The target was a DUF2007 domain-containing protein from Gammaproteobacteria, with the sequence: MKPVYHPQNTIEAHLIRGMLAQQGIECVIQGEYLQGGLGELPMAGTLAVLVSENTFDSAREIIASYEQSLLA

The starting binder was an antibody Fv, with the sequence: VH: EVQLVESGGGVVQPGRSLRLSCAASGFTFSISYMHWVRQAPGKGLEWVAVIGHNGDQKYYADSVKGRFTISRDNSKSTLYLQMNNLRAEDTAVYYCARAGYPDDELTGYLSSTFDYWGQGTLVTVSS VL: QSVLTQPPSVSAAPGQKVTISCSGSSSNIGLLGVSWYQQLPGTAPKLLIYDNNKRPSGIPDRFSGSKSGTSATLGITGLQTGDEADYYCGTWDVRLNAWVFGGGTKLTVL

This is the structural model for those sequences.
Amino acid sequence: MKPVYHPQNTIEAHLIRGMLAQQGIECVIQGEYLQGGLGELPMAGTLAVLVSENTFDSAREIIASYEQSLLA
Amino acid sequence: EVQLVESGGGVVQPGRSLRLSCAASGFTFSISYMHWVRQAPGKGLEWVAVIGHNGDQKYYADSVKGRFTISRDNSKSTLYLQMNNLRAEDTAVYYCARAGYPDDELTGYLSSTFDYWGQGTLVTVSS
Amino acid sequence: QSVLTQPPSVSAAPGQKVTISCSGSSSNIGLLGVSWYQQLPGTAPKLLIYDNNKRPSGIPDRFSGSKSGTSATLGITGLQTGDEADYYCGTWDVRLNAWVFGGGTKLTVL
Repeated sequence: MKPVYHPQNTIEAHLIRGMLAQQGIECVIQGEYLQGGLGELPMAGTLAVLVSENTFDSAREIIASYEQSLLA
Repeated sequence: EVQLVESGGGVVQPGRSLRLSCAASGFTFSISYMHWVRQAPGKGLEWVAVIGHNGDQKYYADSVKGRFTISRDNSKSTLYLQMNNLRAEDTAVYYCARAGYPDDELTGYLSSTFDYWGQGTLVTVSS
Repeated sequence: QSVLTQPPSVSAAPGQKVTISCSGSSSNIGLLGVSWYQQLPGTAPKLLIYDNNKRPSGIPDRFSGSKSGTSATLGITGLQTGDEADYYCGTWDVRLNAWVFGGGTKLTVL
């Protein structure tokens, strides 16, 4: 499993999951529940979307299209 | 069985405030994404707001930004909508809706959402 | 007006088929899955189709969905009088950071 994107929050994380799922790419959202835990510090950049190495390049293309949409 | 029950609607004058509640049961509320959606009489659906499962991430429709606040109390399994400075155009049935994300991987994605809805509570803003 | 565009109404006879279109853009339908909602008169909306073409348990297979580019389509075959309802498409828009619905389509079964 390899990180393909670092979302700003869990809503963005799940938007990315949805985009990948439409193309049959499974992912894991690492750090999702750390943001709300007592005794754990919320830290920027602790969320990551992980994909298999076999699907990394395909996932990056989808995410690049999303990132391009944000720049407009 | 998933149940969402809205309350707190009523008739209020413009400029006043109202707080809606949505009592949730039959699922793990503390991991669910929750939304408010409204429908003016005889009109279509209008999305109002979303709140993430821990309460930190919130987005609002432009029509309500700065006036409405979405919040939740996971210990009470309750979603809230604080509505300030109400206007005539806020008159609507307000629905509480669950995103079908955390309880079912087939319907758990934010973008394929609103698998359960309450029956709504009516807010009428008139002078 | 609505970010997603639907025809205001469609109609057909019982047993026939209809399609309902939903037109969006590259910041919504072009990126994310579309869901469809049925609202029977006097009731709350009900999820009918999610992730473009998937049916929740209990939705009959005469309801179908598809997506092409920035447009989505709901198909209904074998129309019944109980299908008279308003139908809404919806998805997230990444530029608005908001959920968006179509304006709704009233289906009349004549």

Residues are numbered sequentially along each chain; H: and L: mark the heavy and light chains, and unprefixed residues belong to the target. The site was largely helical. The heavy chain gathered around Thr10, Ile11 and His14, while the light chain covered Leu15, Met19, Gln22 and the region around Tyr66. All structures and effects on binding were computed rather than measured.

In round 1, the L:L32V variant was predicted to be a weaker binder than the starting design. In CDR-L1, the leucine had rested against Leu15 and Met19, whereas valine only grazed Leu15 and Gln22. The shorter side chain probably covered this hydrophobic patch less well.

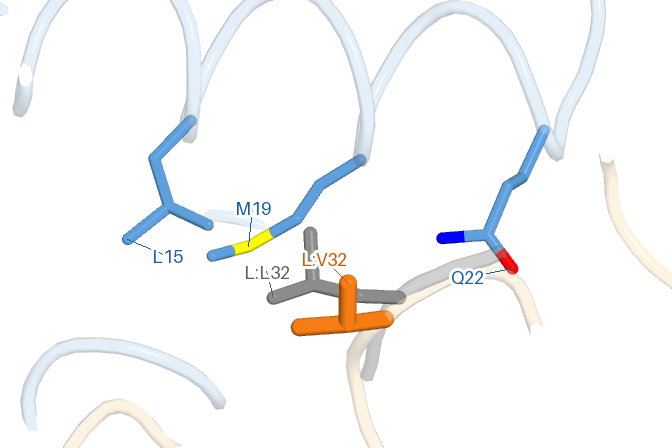
L:L32V is shown beside Leu15, Met19 and Gln22, with the old side chain gray, the new one orange and target residues blue. In every panel, a dashed line is a polar contact in that particular model; the discussion ignores those that don't recur across predictions.

Round 2 evaluated H:H53I in CDR-H2, and the predicted effect on binding was neutral. Isoleucine kept the histidine's contact with the target's Tyr33 and added Glu32, whose charge it could not complement. The starting design remained the running best.

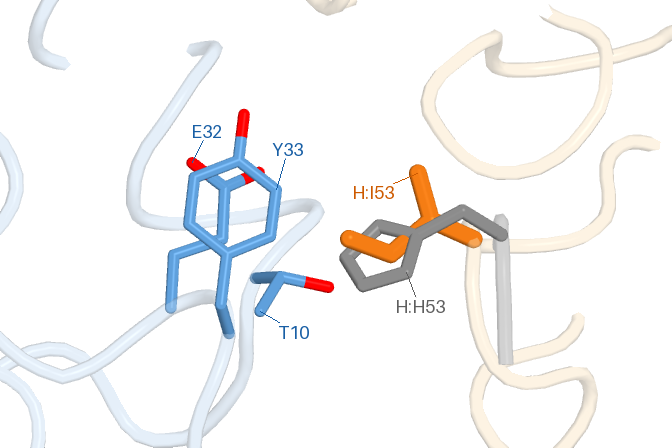
H:H53I is shown with the target's Thr10, Glu32 and Tyr33.

Introduced in round 3, H:Y33F improved the predicted affinity. This CDR-H1 ring still lay against Thr10, Ile11 and His14, although its hydrogen bond to Thr10 was gone. Elsewhere, H:Tyr109 gained a hydrogen bond to Arg17, and L:Leu31 met Ser65. The ring apparently mattered more than its hydroxyl, and the substitution was carried forward.

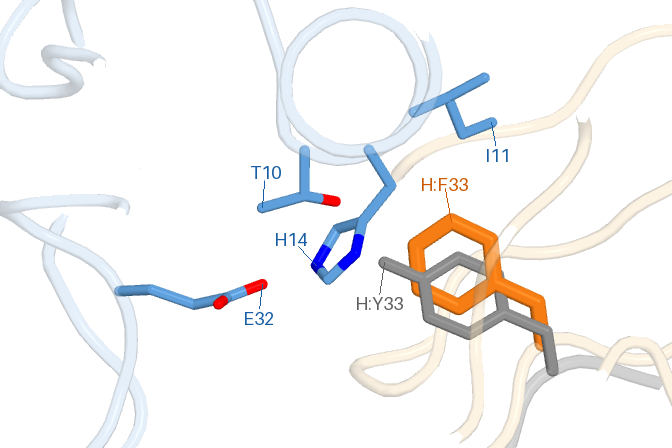
H:Y33F is shown among Thr10, Ile11, His14 and Glu32.

In round 4, L:L32I with L:D51S made the modelled binder stick less tightly. Isoleucine retained the Met19 contact and formed a backbone hydrogen bond to Gln22, while serine in CDR-L2 lost the aspartate's faint contact with that residue. L:Leu31, L:Gly33 and L:Lys67 all lost hydrogen bonds to Gln22, which may explain the decline. Neither substitution was kept.

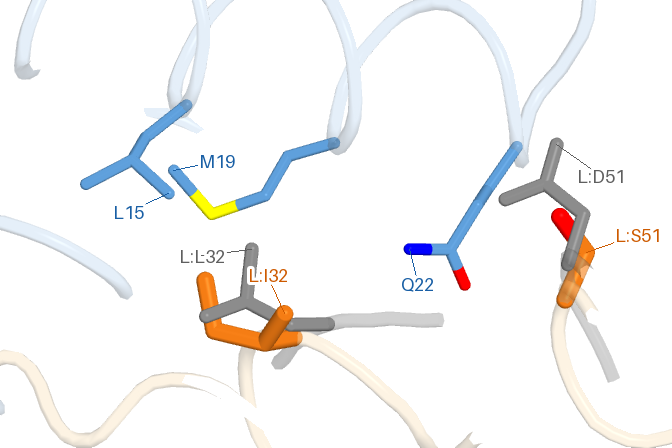
L:L32I and L:D51S appear with Leu15, Met19 and Gln22.

Set against the running best, the round 5 variant, L:N52H with L:R95N, was a weaker predicted binder. Histidine touched Gln22 without the asparagine's hydrogen bond. In CDR-L3, arginine had lain along Ser69 and Ala72 and bonded to the latter's backbone, but its shorter replacement merely brushed Ser69 and Leu70. H:Tyr59 also lost its hydrogen bond to Asn9. Either substitution could have been responsible.

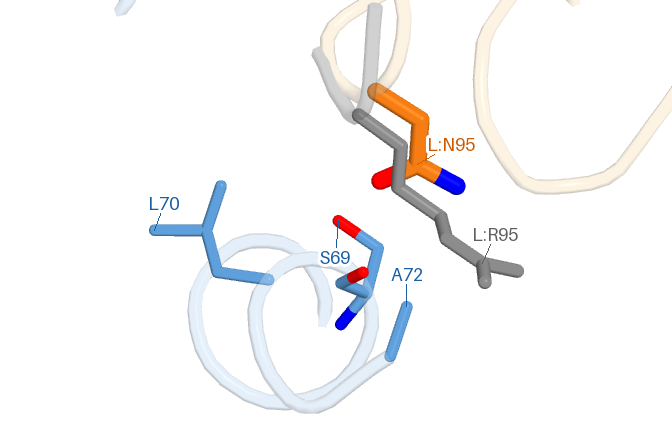
L:R95N appears with Ser69, Leu70 and Ala72.

Round 6 evaluated L:G33E in CDR-L1, and the prediction was strongly unfavorable. The glycine backbone had hydrogen-bonded to Gln22, but the variant could not be placed reliably on the target. Crowding by the new side chain was a plausible cause, though no contacts were available to confirm it.

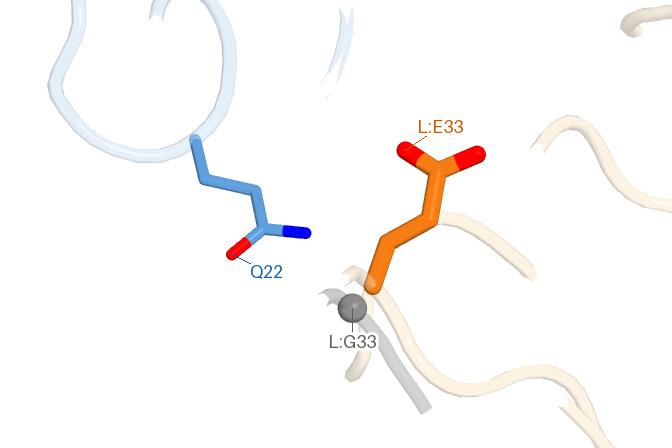
L:G33E is shown next to Gln22.

Introduced into CDR-L3 in round 7, L:V94Y severely compromised the predicted affinity. Valine had nestled against Tyr66 and Leu70, and tyrosine yielded no trustworthy complex. The ring may have been too large for this position.

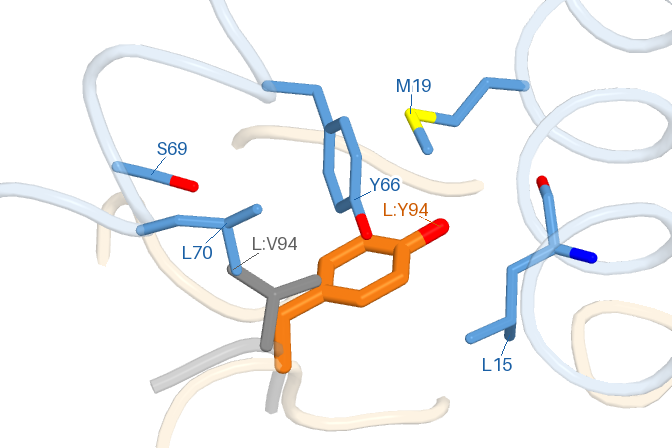
L:V94Y is shown with Leu15, Met19, Tyr66, Ser69 and Leu70.

In round 8, L:V94I left the modelled binder sticking about as tightly as before. Isoleucine kept Tyr66 and Leu70 and reached Ser69, but hydrogen bonds from H:Tyr109 to Arg17 and from the L:Ser26 backbone to Ser69 disappeared. Modest aliphatic growth thus seemed tolerable, although valine stayed.

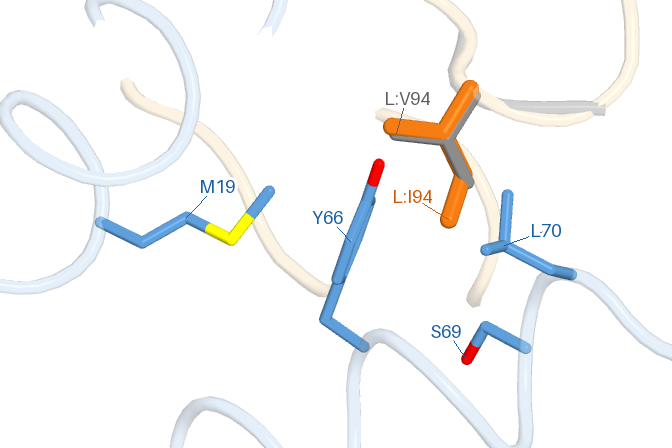
L:V94I is shown with Met19, Tyr66, Ser69 and Leu70.

The H:S111Y variant of round 9 was predicted to bind about as well as the running best. In CDR-H3, serine had only skimmed Leu15 and Gly18, whereas tyrosine settled against both and against His14. Loss of the hydrogen bond between H:Tyr109 and Arg17 may have offset this gain, and serine was retained.

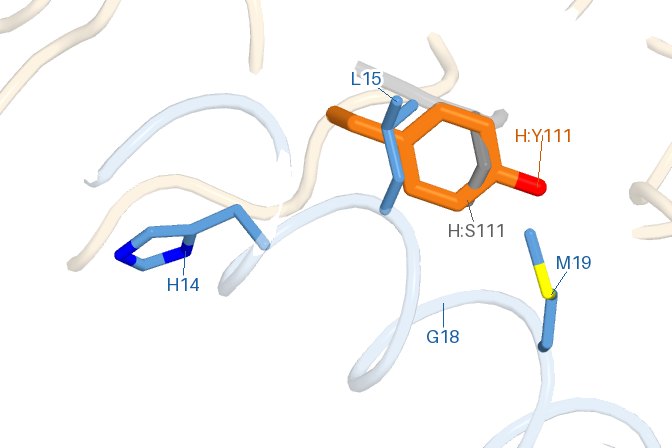
H:S111Y appears with His14, Leu15, Gly18 and Met19, the old binder laid onto the new pose.

Round 10 evaluated H:G52I with H:H53Y, and the predicted effect was favorable. Glycine had scarcely reached Ile11, but isoleucine pressed against both Thr10 and Ile11. Histidine had contacted the target's Glu32 and Tyr33; tyrosine met Thr10, Glu32 and Leu34 and hydrogen-bonded to Glu32. Nearby, H:Gln57 gained a bond to the Ile11 backbone, while H:Phe33 lost its packing with Thr10 and Ile11, and H:Tyr59 its bond to Asn9. Added hydrophobic coverage and a polar partner for Glu32 probably outweighed these losses. The pair entered the running best with their separate contributions unresolved.

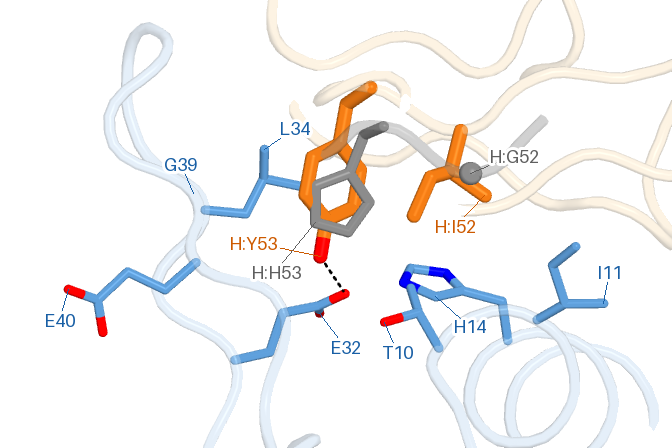
H:G52I and H:H53Y are shown with target residues including Thr10, Ile11, Glu32 and Leu34.

Introduced together in round 11, L:S26D and L:N97F improved the computed affinity. Aspartate, like serine, made only glancing contact with Ser69, whereas phenylalanine in CDR-L3 reached Ile11 from a position that had lacked a steady partner. H:Phe33 and H:Val50 also closed onto Ile11, and H:Gln57 traded its Asn9 and Ile11 interactions for a hydrogen bond to Thr10. Better enclosure of the hydrophobic Ile11 was a likely explanation, although neither substitution was tested alone. Both were carried forward.

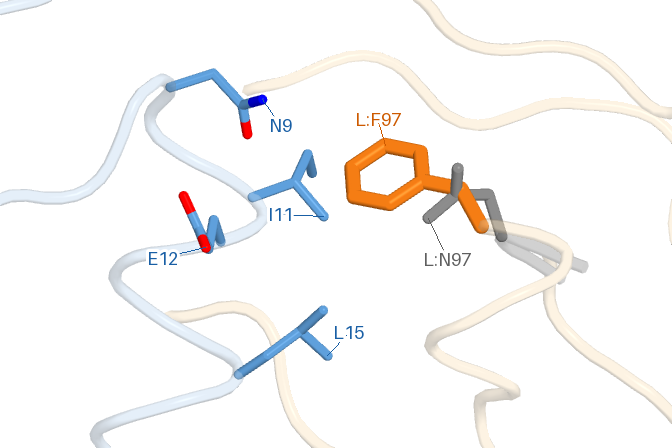
L:N97F appears with Asn9, Ile11, Glu12 and Leu15.

In round 12, H:F33T with H:I52G made the modelled binder stick far less tightly. Threonine held none of the ring's contacts with Thr10, Ile11 and His14, and glycine reduced the isoleucine's hold on Thr10 and Ile11 to a faint touch on the latter. H:Gln57 also let go of Thr10. New contacts elsewhere, including a bond from H:Tyr59 to Asn9, apparently could not replace the lost hydrophobic bulk.

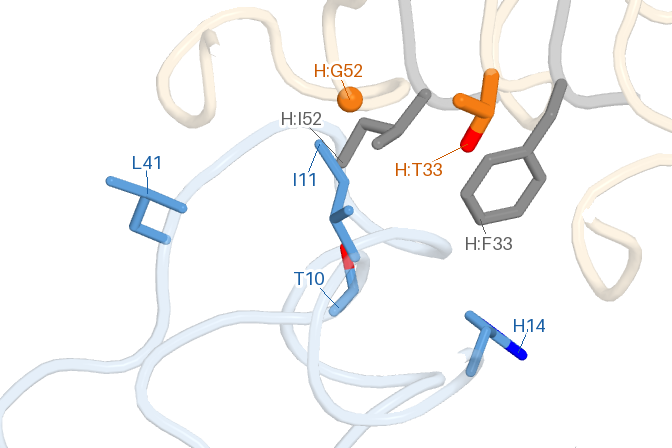
H:F33T and H:I52G are shown with Thr10, Ile11, His14 and Leu41.

The H:L106E variant of round 13 was predicted to be an equivalent binder and was not adopted. Neither leucine nor glutamate at this CDR-H3 position engaged the target steadily, which probably explained the indifference to charge.

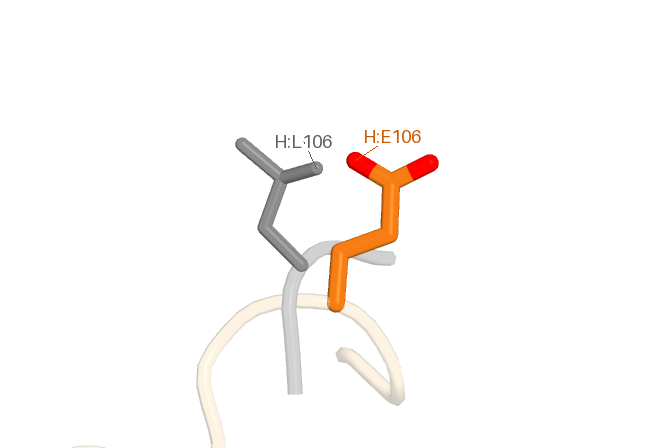
H:L106E is shown with no target residue close enough to draw.

Round 14 evaluated H:Q57E with L:L32V, and the prediction was neutral. Glutamate in CDR-H2 preserved the glutamine's packing and hydrogen bonds at Thr10 and added contact with Asn9. Valine again loosened the Met19 contact, and L:Leu31, L:Gly33 and L:Asn52 lost their bonds to Gln22, while L:Leu31 reached Ser69 and L:Phe97 reached Asn9. Since L:L32V alone had been unfavorable, either the glutamate or the intervening substitutions may have compensated. The running best was unchanged.

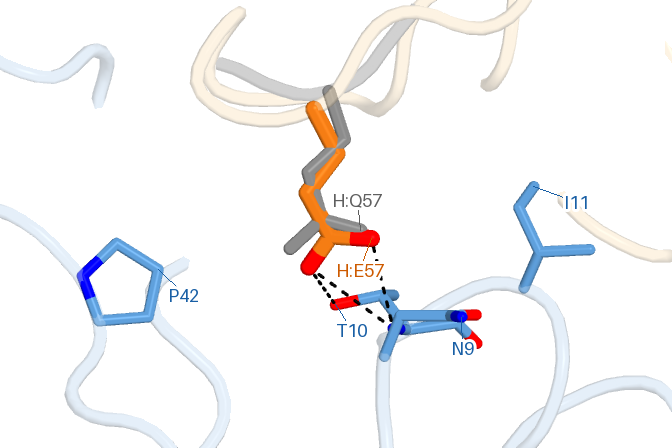
H:Q57E appears with Asn9, Thr10, Ile11 and Pro42.

Introduced into CDR-H2 in round 15, H:N54D and H:Y59N compromised the predicted affinity. H:Asn54 had leaned on Leu41 and H:Tyr59 on Ile11, and neither replacement kept a stable contact. H:Val50 also left Ile11, and H:Gln57 exchanged a Thr10 hydrogen bond for one to the Ile11 backbone. A charge and a small polar group were probably poor partners for these hydrophobic residues.

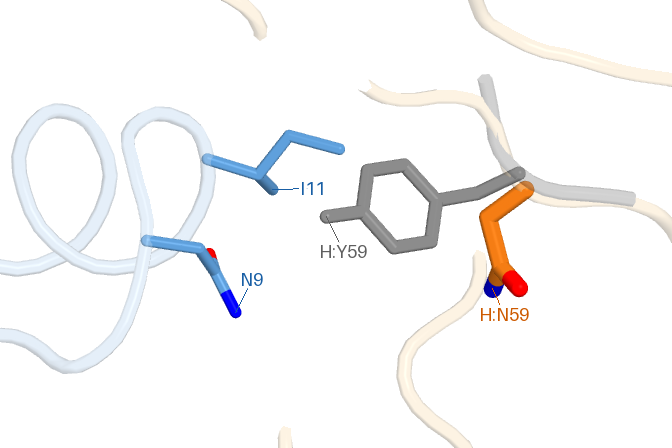
H:Y59N is shown beside Asn9 and Ile11.

In round 16, H:Y53H with H:Q57Y made the modelled binder stick far less tightly. Histidine gave up the Thr10 contact and the Glu32 hydrogen bond, only skimming Glu32. The new tyrosine lay against Asn9, Ile11 and Pro42 but lacked the glutamine's bonds to Thr10, and H:Phe33 and H:Val50 lost Ile11. The pair appeared to disrupt polar anchoring and hydrophobic packing together, and was discarded.

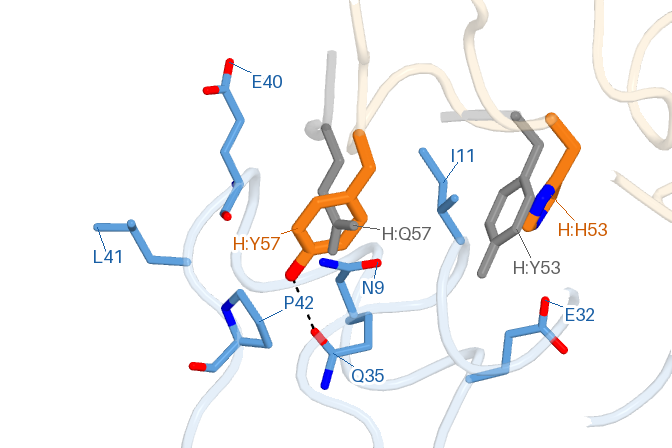
H:Y53H and H:Q57Y appear with target residues including Asn9, Ile11, Glu32 and Pro42.

The best design overall was that of round 11, carrying H:Y33F, H:G52I, H:H53Y, L:S26D and L:N97F. It was predicted to bind far better than the start, with a confidently modelled interface, and its sequence was: VH: EVQLVESGGGVVQPGRSLRLSCAASGFTFSISFMHWVRQAPGKGLEWVAVIIYNGDQKYYADSVKGRFTISRDNSKSTLYLQMNNLRAEDTAVYYCARAGYPDDELTGYLSSTFDYWGQGTLVTVSS VL: QSVLTQPPSVSAAPGQKVTISCSGSDSNIGLLGVSWYQQLPGTAPKLLIYDNNKRPSGIPDRFSGSKSGTSATLGITGLQTGDEADYYCGTWDVRLFAWVFGGGTKLTVL

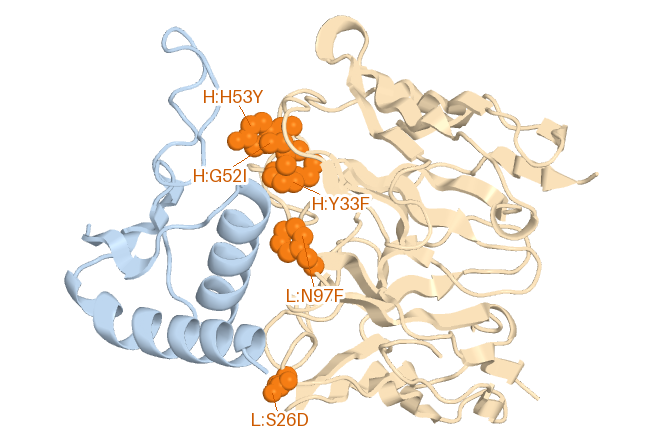
The final complex is shown with the target pale blue, the binder pale orange and side chains differing from the start as orange spheres.

Taken together, the predictions favored a hydrophobic enclosure around Ile11 and its helical neighbors, built from H:Phe33, H:Val50, H:Ile52, H:Tyr59, H:Leu110, L:Trp92 and L:Phe97. At its edge they favored hydrogen-bonding side chains: H:Tyr53 for Glu32, and glutamine or perhaps glutamate at H:57 for Thr10. On the light chain, they preferred leucine at L:32 against Met19, valine or isoleucine at L:94 against Tyr66 and Leu70, and probably the long L:Arg95, with L:Leu31, L:Gly33, L:Asn52 and L:Lys67 bonding to Gln22. Extra bulk at H:111 and charge at H:106 brought no predicted benefit. The changes to avoid were stripping hydrophobic bulk from around Ile11, sacrificing the Thr10 and Glu32 bonds together, and placing glutamate at L:33 or tyrosine at L:94.